# Review of a nanobody design against a CheW-like protein

The nanobody covered a surface formed mainly by two helices, a short piece of strand and the neighboring loops of a CheW-like domain-containing protein from Priestia megaterium. Aromatic and aliphatic side chains lay there alongside polar and charged ones. Every structure and binding effect described here was predicted by computation, and nothing was measured.

Target sequence: MMKILTFYINNKKYGVSIDNIITIEKNDRKITDIPKTNSIIRGVVNVRSRICPVIDLRMYLENEENELNEDKKLILFDINEKNGALLVDNTDNIMDVDTENIEEFESDRVKTKVVNQDNDVFVLIEINDFDDFLEH

Starting nanobody: EVQLVESGGGLVQAGGSLRLSCAASGFTVSDYAMTWYRQAPGKEREWVAAIFKSGKTRYADSVKGRFTISRDNSKNTVYLQMNSLKPEDTAVYYCNVYLREGSARFVNYWGQGTQVTVSS

Predicted starting complex, target first:
């Protein structure tokens, strides 16, 4: 059993394990542009006196920049003392997922984990995949 | 096999124009965000322009209004039209795509680069 936070990007449902999630905040802070070496980093934000890189999950998933407005959410996370934020459209629920209901599919060289449980079908995002984008 | 091949660079006088091409194979350019970077001698690589899957574009402030990124999906090619060129635009220009591969790997693919030299 895994605890999964569900959320939306472009009206599509996704999930992420809560193991490394700190909190969810409104995107009501100014995201500061930085010189980019990776197109999925939208900028940085100051949260609780920490500088957090902002990962644009729409860019990661759809090759399209998300819009920046106050209705968006930032999912704050911590991996090995490095902080980051996922930019998403909205958050939904925390649910328990049986690992037997997670399947892996491969299409066009990309492997994707999909949860299919209780009439919910959504892609599972692995937070640890973003470790290389985090500094400090 | 993913490949990006840049062409169209050369020597041009300040105020002139060049059009760079990035021919892609192994993926469909209209499915991905495509990006131009440049690197001048002794400097770090600099983001220049991007065209997203939707066709929306973004530009670095230093080139906004002078450069235009576009794509021709029938030729699987991305272009960078560079107008009003300045000596500070002198650099090797690189085409880039960022692909997801495997179970969460991110792989940047780069072309070999094309030299642009702007004389004053």
């Amino acid at each position: 059993m895994m605890k999964i936070l569900t959320f939306y990007i472009n009206n599509k449902k996704y999930g992420v394990s809560i193991d490394n999630i700190i909190t969810i905040e409104k995107n009501d802070r100014k995201i500061t542009d930085i010189p980019k070496t990776n197109s999925i980093i939208r900028g940085v934000v100051n949260v609780r006196s920490r500088i957090c890189p902002v990962i644009d999950l729409r860019m990661y998933l759809e090759n399209e920049e998300n819009e920046l407005n106050e209705d968006k959410k930032l999912i704050l996370f911590d991996i090995n003392e490095k902080n980051g934020a996922l930019l998403v459209d909205n958050t939904d629920n925390i649910m328990d997922v049986d690992t037997e209901n997670i399947e892996e599919f491969e299409s066009d060289r990309v492997k994707t984990k999909v949860v299919n449980q209780d009439n919910d079908v959504f892609v599972l995002i692995e937070i640890n995949d973003f470790d290389d984008f985090l500094e400090h | 096999e993913v490949q990006l091949v840049e062409s169209g660079g050369g020597l041009v006088q300040a105020g002139g124009s060049l059009r760079l091409s990035c021919a892609a194979s192994g993926f469909t350019v209209s499915d991905y965000a495509m990006t131009w970077y440049r690197q001048a001698p002794g400097k770090e690589r600099e983001w220049v322009a991007a065209i997203f899957k939707s066709g929306k574009t973004r530009y670095a402030d230093s080139v906004k209004g002078r450069f235009t990124i576009s794509r021709d999906n029938s030729k699987n090619t991305v272009y960078l039209q560079m107008n009003s060129l300045k000596p500070e635009d002198t650099a090797v220009y690189y085409c880039n795509v960022y692909l997801r591969e495997g179970s969460a790997r991110f792989v940047n693919y780069w072309g070999q680069g094309t030299q642009v030299t702007v004389s004053s």

Residues are numbered sequentially along each chain, without an antibody numbering scheme. In the starting model, the binder's first two binding loops, CDR1 and CDR2, lay mainly against target M59, N63, E64 and E65. CDR3 reached target N38, I40, Y60, L61, R109 to K111, D129 and F133. Each trial made one or two replacements in the binder and was compared with the working design, meaning the best design up to that point.

1. E101Q left predicted binding unchanged. In CDR3, binder E101 only grazed target R109 and V110, and glutamine stayed in marginal contact with R109. The negative charge apparently contributed little in this pose, despite the nearby arginine. The starting sequence remained the working design.

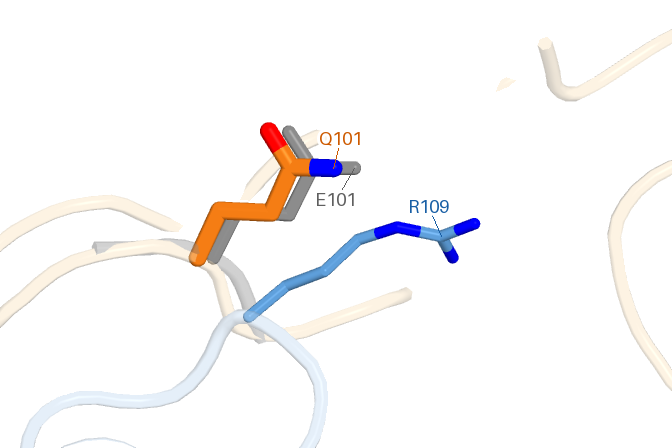
E101Q is shown beside target R109, with the old side chain in gray, the new one in orange and target residues in blue. Here and below, any dashes link polar atoms that lie close in one sampled model; the text follows the consensus of the predictions, so the two can differ.

2. With G102T and A104K together in CDR3, the variant scored level with the working design. Binder G102 had formed backbone-to-backbone hydrogen bonds with target R109 and K111, whereas threonine merely brushed R109. Binder A104 had rested against target D129, but lysine found no lasting partner. The contacts did not explain why these losses were tolerated, and neither replacement was kept.

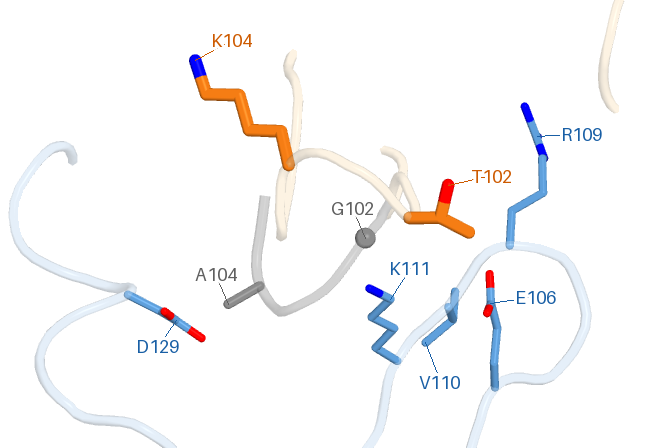
G102T and A104K are shown with target E106, R109, V110, K111 and D129.

3. F52I greatly reduced predicted binding. The ring of binder F52, in CDR2, had lain against target M59, E64 and E65, and with isoleucine the binder could no longer be placed reliably. Isoleucine is also hydrophobic, but it is shorter and branches next to the backbone, so it may have been unable to span this patch. F52 stayed.

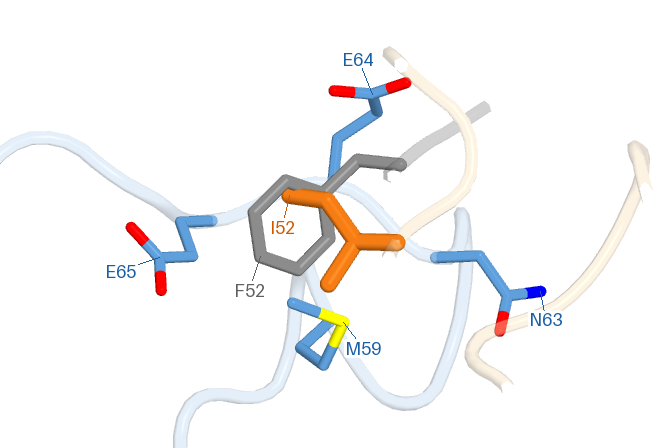
F52I is shown with target M59, N63, E64 and E65.

4. Combining R58Y in CDR2 with R100V in CDR3 made the modelled interaction much weaker. Binder R58 had formed salt bridges with target D33 and E65, while binder R100 had leaned on target Y60, L61 and V110. The variant had no dependable pose. Lost charge pairing and lost side-chain reach were both plausible causes, but the trial could not separate them. Both arginines were retained.

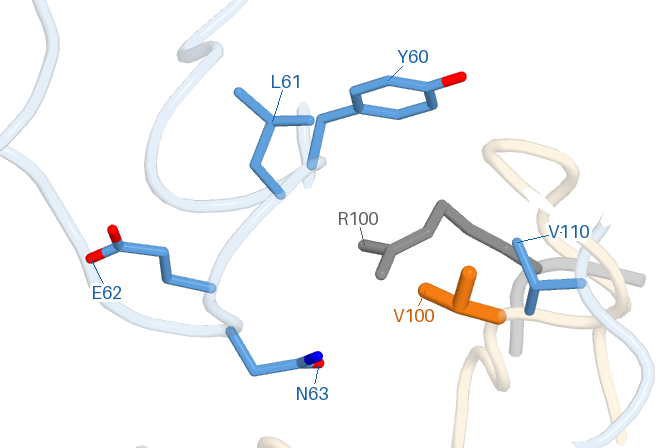
R100V is shown near target Y60, L61 and V110, with the variant laid onto the earlier design's pose.

5. S103T made no appreciable difference to predicted binding. Binder S103, in CDR3, had only skimmed target K111 and D129, and threonine, with its extra methyl group, settled against K111. That closer contact brought no evident benefit, so serine was kept.

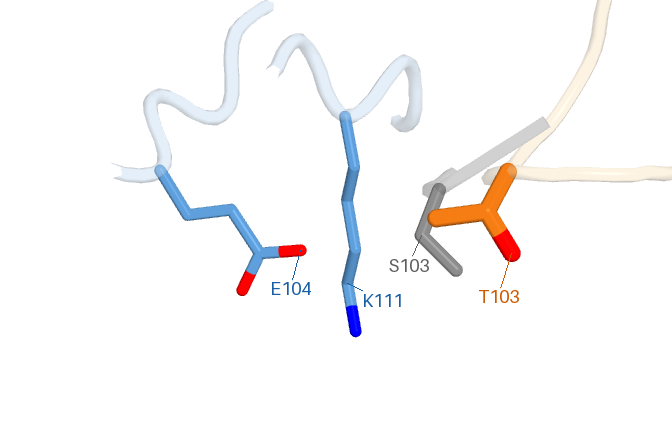
S103T is shown with target E104 and K111.

6. R100T on its own scored below the working design. The contacts of binder R100 with target Y60, L61 and V110 gave way to an uncertain placement of the whole binder. Arginine has a long hydrocarbon stem that can lie along nonpolar side chains, and threonine was probably too short to do so. The same may have applied to valine in trial 4. R100 remained.

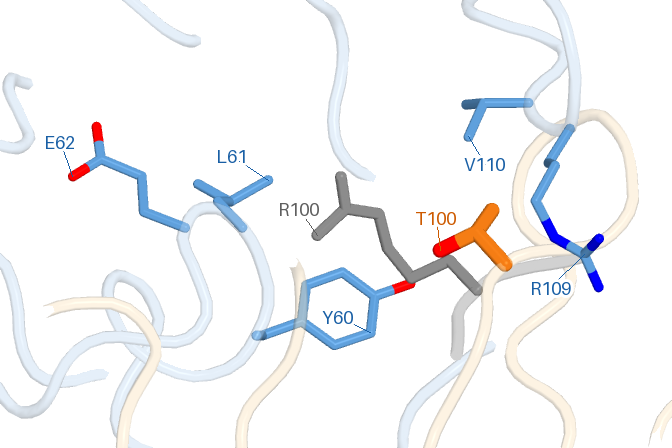
R100T is shown with target Y60, L61, E62, R109 and V110.

7. Predicted binding fell sharply with A33F and R58L. Binder A33, in CDR1, had sat against target M59 and N63, with its backbone hydrogen-bonded to N63. Phenylalanine may have crowded that spot, and leucine could not reproduce the salt bridges from binder R58 to target D33 and E65. No reliable pose emerged, and neither replacement could be blamed alone. Both were dropped.

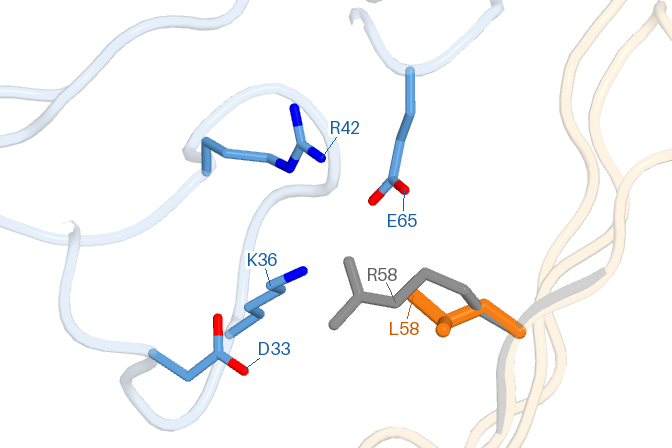
R58L is shown near target D33, K36, R42 and E65, with the variant superimposed on the earlier design's pose.

8. After F52M, the modelled interaction was about as strong as before. Methionine covered target M59, E64 and E65 as the ring had, although binder A104 lost its contact with target D129. Set beside trial 3, this suggested that reach and shape mattered more at position 52 than aromatic character. The working design kept phenylalanine.

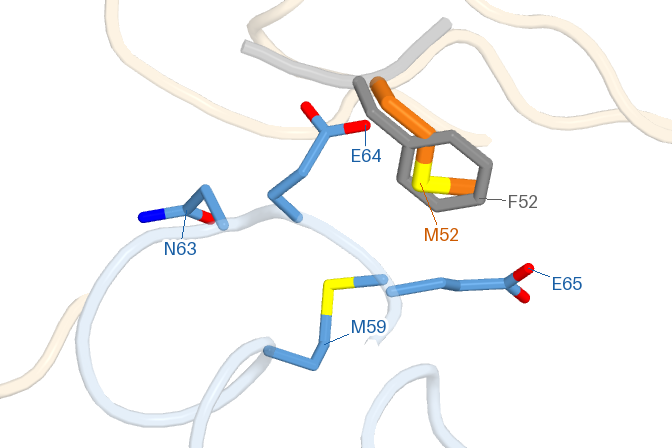
F52M is shown against target M59, N63, E64 and E65.

9. The CDR3 pair Y98L and R100L scored far below the working design. Binder Y98 had touched and hydrogen-bonded to target N38, and binder R100 had lain along target Y60, L61 and V110. The variant could not be positioned with confidence. Leucine offers neither a broad ring nor the length and polar tip of arginine, so hydrophobicity alone was apparently insufficient at one or both sites. The pair was discarded.

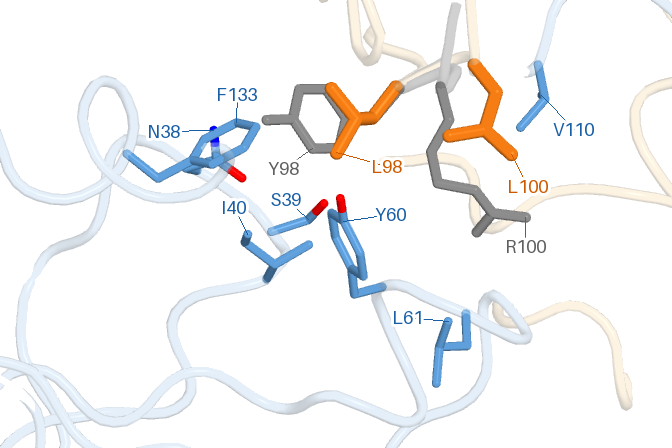
Y98L and R100L are shown with target N38, I40, Y60, L61 and V110.

10. F106P improved predicted binding. Binder F106, late in CDR3, had contacted the hydrophobic group of target I40, Y60 and F133. Proline held those contacts and also reached D129. Next to it, binder R105 came against target D129 and gained a salt bridge with D132, while binder A104 lost its packing on D129. Proline restricts the backbone and may have favored a loop shape that presented R105 to the acidic helix. F106P entered the working design.

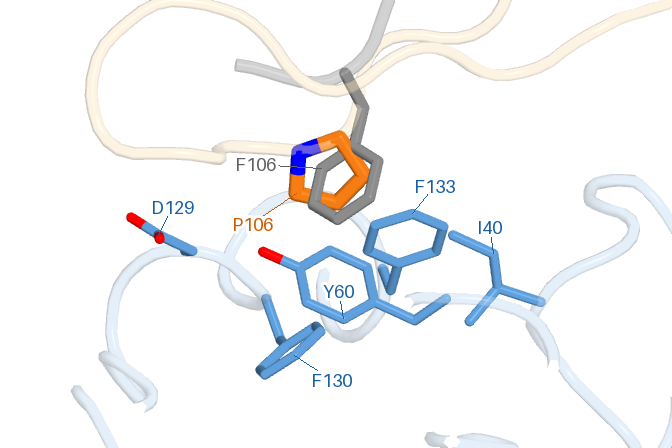
F106P is shown with target I40, Y60, D129, F130 and F133.

11. A33I and Y98F together made the modelled interaction stronger. Binder I33 preserved alanine's contacts with target M59 and N63, including the backbone hydrogen bond, and the backbone of binder D31 gained a bond to N63. In the working design, binder Y98 now lay against target I40, M59, Y60 and N63, hydrogen-bonding to N63 and the backbone of M59 and Y60. Phenylalanine gave up those bonds and touched only I40 and Y60. Fuller packing by isoleucine or removal of a hydroxyl from largely nonpolar surroundings could have helped, but neither effect was isolated. Both replacements were carried forward.

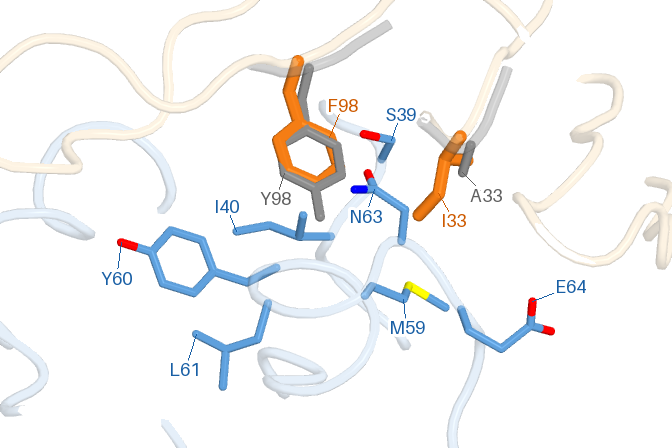
A33I and Y98F are shown with target S39, I40, M59, Y60 and N63.

12. R105M caused a large reduction in predicted binding. Binder R105, in CDR3, had made a salt bridge with target D132 and a hydrogen bond to the backbone of N128. Methionine still touched D132 but could form neither bond. Other contacts shifted too, with binder F98 losing target Y60 and binder P106 losing target D129. The charged tip of arginine therefore seemed to anchor the loop to this helix, and R105 stayed.

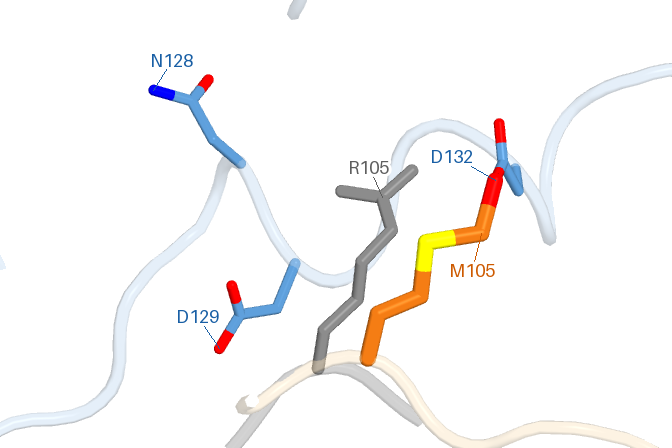
R105M is shown with target N128, D129 and D132.

13. With A104G, the variant scored far above the working design. The backbone of binder A104 had by now formed a hydrogen bond to target Y60. Glycine kept it and added one to target D129, and binder S103 also gained a hydrogen bond to D129. Glycine permits backbone angles that are unfavorable for other residues, which may have let this part of CDR3 turn toward the aspartate. A104G joined the working design.

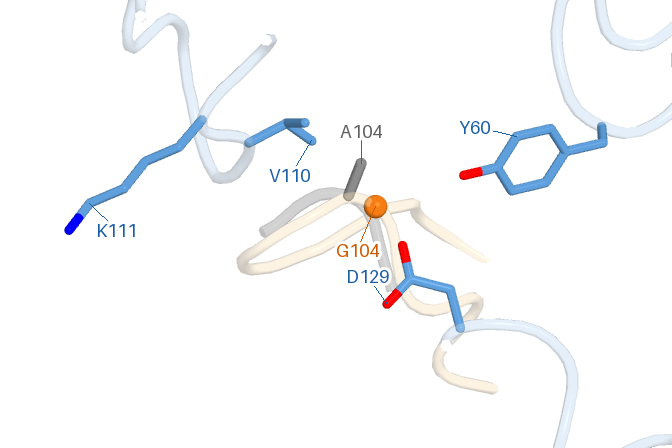
A104G is shown with target Y60, V110, K111 and D129.

14. The modelled interaction became much weaker with K53Y. Binder K53, in CDR2, had rested on target N63, and their backbones had shared a hydrogen bond. Tyrosine could in principle make the same bond, so its bulky ring may have interfered with the loop's approach, although the variant gave no trustworthy pose to confirm this. Lysine was retained.

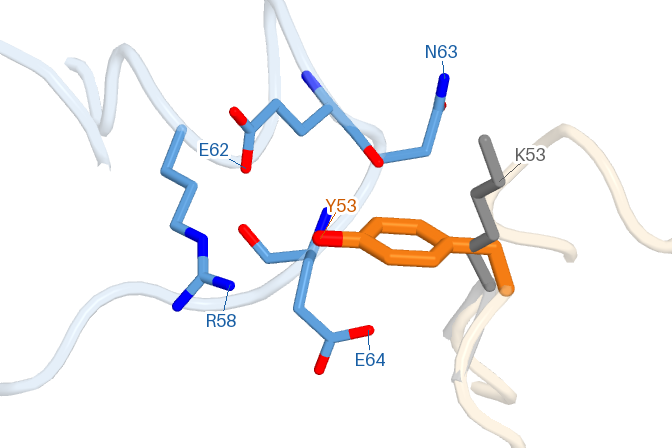
K53Y is shown near target R58, E62, N63 and E64, with the variant laid onto the earlier design's pose.

15. Y32P with F98S strongly reduced predicted binding. Binder Y32, in CDR1, had lain against target N63, which proline hardly reached. Binder F98 had covered target S39, I40 and Y60, whereas serine held no persistent contact. Backbone hydrogen bonds from binder I33 to target N63 and from binder G104 to target D129 also disappeared. A distorted CDR1, a gap left by the ring at 98, or both could have been responsible. Neither replacement was adopted.

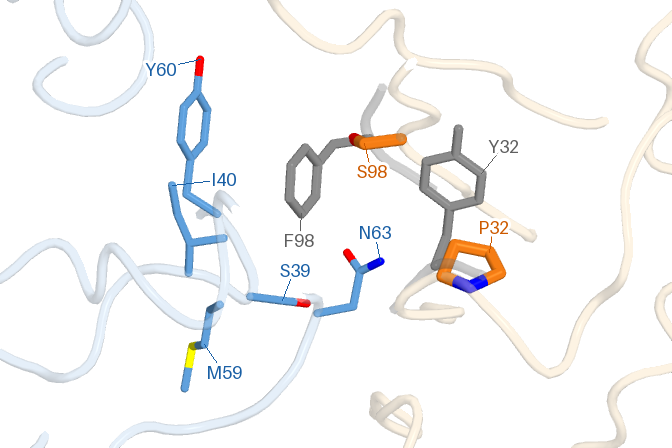
Y32P and F98S are shown with target S39, I40, M59, Y60 and N63.

16. Predicted binding was unchanged by G26D. Binder G26, in CDR1, was by then only in glancing contact with target R109. Aspartate made a hydrogen bond to R109 through its backbone but formed no salt bridge, and elsewhere binder K56 lost its salt bridge with target E65. The gain and loss may have offset each other, or both may have been minor. G26 stayed.

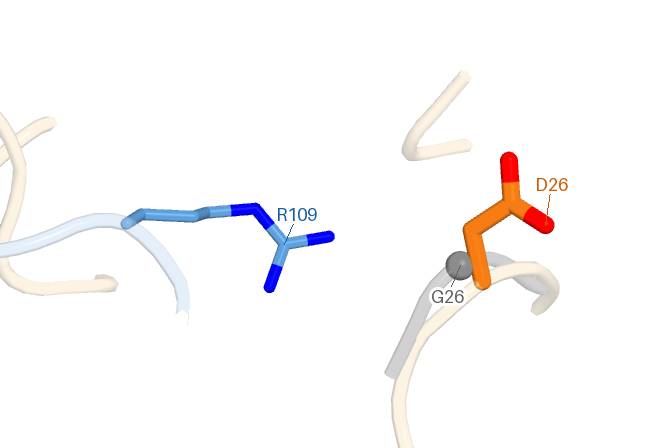
G26D is shown beside target R109.

17. F52Y scored about the same as the working design. Tyrosine lay against target M59, E64 and E65 just as phenylalanine had, and its hydroxyl gained no hydrogen bond to the target. Like methionine, it appeared to have the reach this patch needed without offering more. F52 was kept.

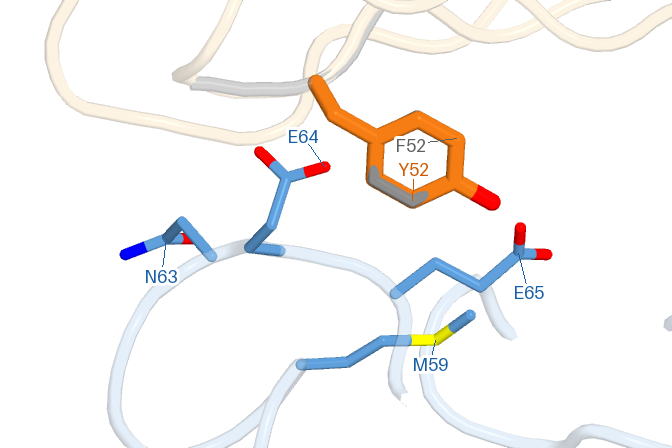
F52Y is shown alongside target M59, N63, E64 and E65.

18. Y32T greatly weakened the modelled interaction. Binder Y32 had contacted target N63, but the variant adopted a different pose in which T32 met target F105. That contact reflected a relocated binder, and it suggested that the tyrosine ring had helped hold CDR1 at its original site. The replacement was not carried forward.

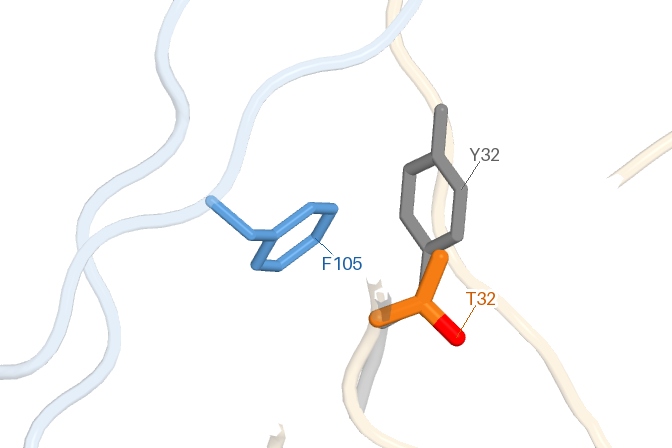
Y32T is shown near target F105, with the old binder laid onto the new pose.

The best design overall came from trial 13 and carried A33I, Y98F, A104G and F106P. Its predicted binding was greatly improved over the start, and its interface was modelled with confidence.

Final nanobody: EVQLVESGGGLVQAGGSLRLSCAASGFTVSDYIMTWYRQAPGKEREWVAAIFKSGKTRYADSVKGRFTISRDNSKNTVYLQMNSLKPEDTAVYYCNVFLREGSGRPVNYWGQGTQVTVSS

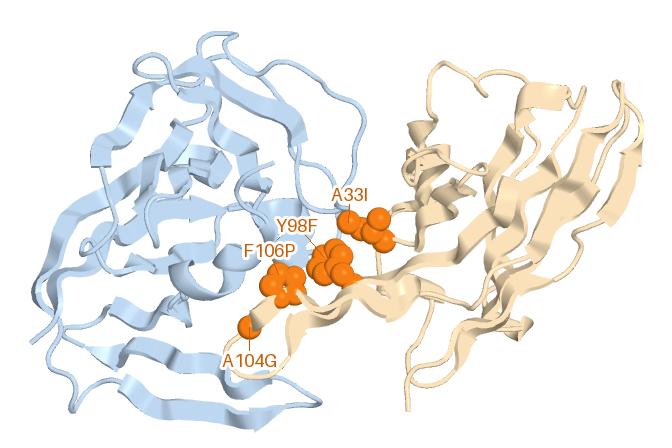
The whole final complex is shown with the target in pale blue, the binder in pale orange and the side chains that differ from the start as orange spheres.

## What the predictions favored on this target

The predictions favored a CDR3 that covered the hydrophobic patch around target I40, Y60 and F133 while making polar contacts with target D129 and D132. The clearest evidence, from single replacements, supported proline at binder position 106, glycine at 104, arginine at 105 to pair with target D132, and a long arginine at 100 along target Y60 and L61. Phenylalanine at binder position 98 and isoleucine at 33 were favored as a pair, with their separate contributions unknown.

Around target M59 and N63 to E65, the favored binder made backbone hydrogen bonds through D31, I33, K53 and S54 and kept the side chains of Y32 and K53. Binder position 52 accepted phenylalanine, tyrosine or methionine. Binder R58 paired with target E65, although it was never replaced alone. The replacements tried at binder positions 26, 101, 102 and 103 brought no predicted gain.

The predictions argued against shorter, beta-branched side chains at binder positions 32, 52 and 100, against tyrosine at 53, and against giving up the charge at 105. Proline at 32, phenylalanine at 33, uncharged residues at 58 and loss of the ring at 98 also appeared in variants with much weaker predicted binding, but only alongside another replacement, so those warnings were less certain.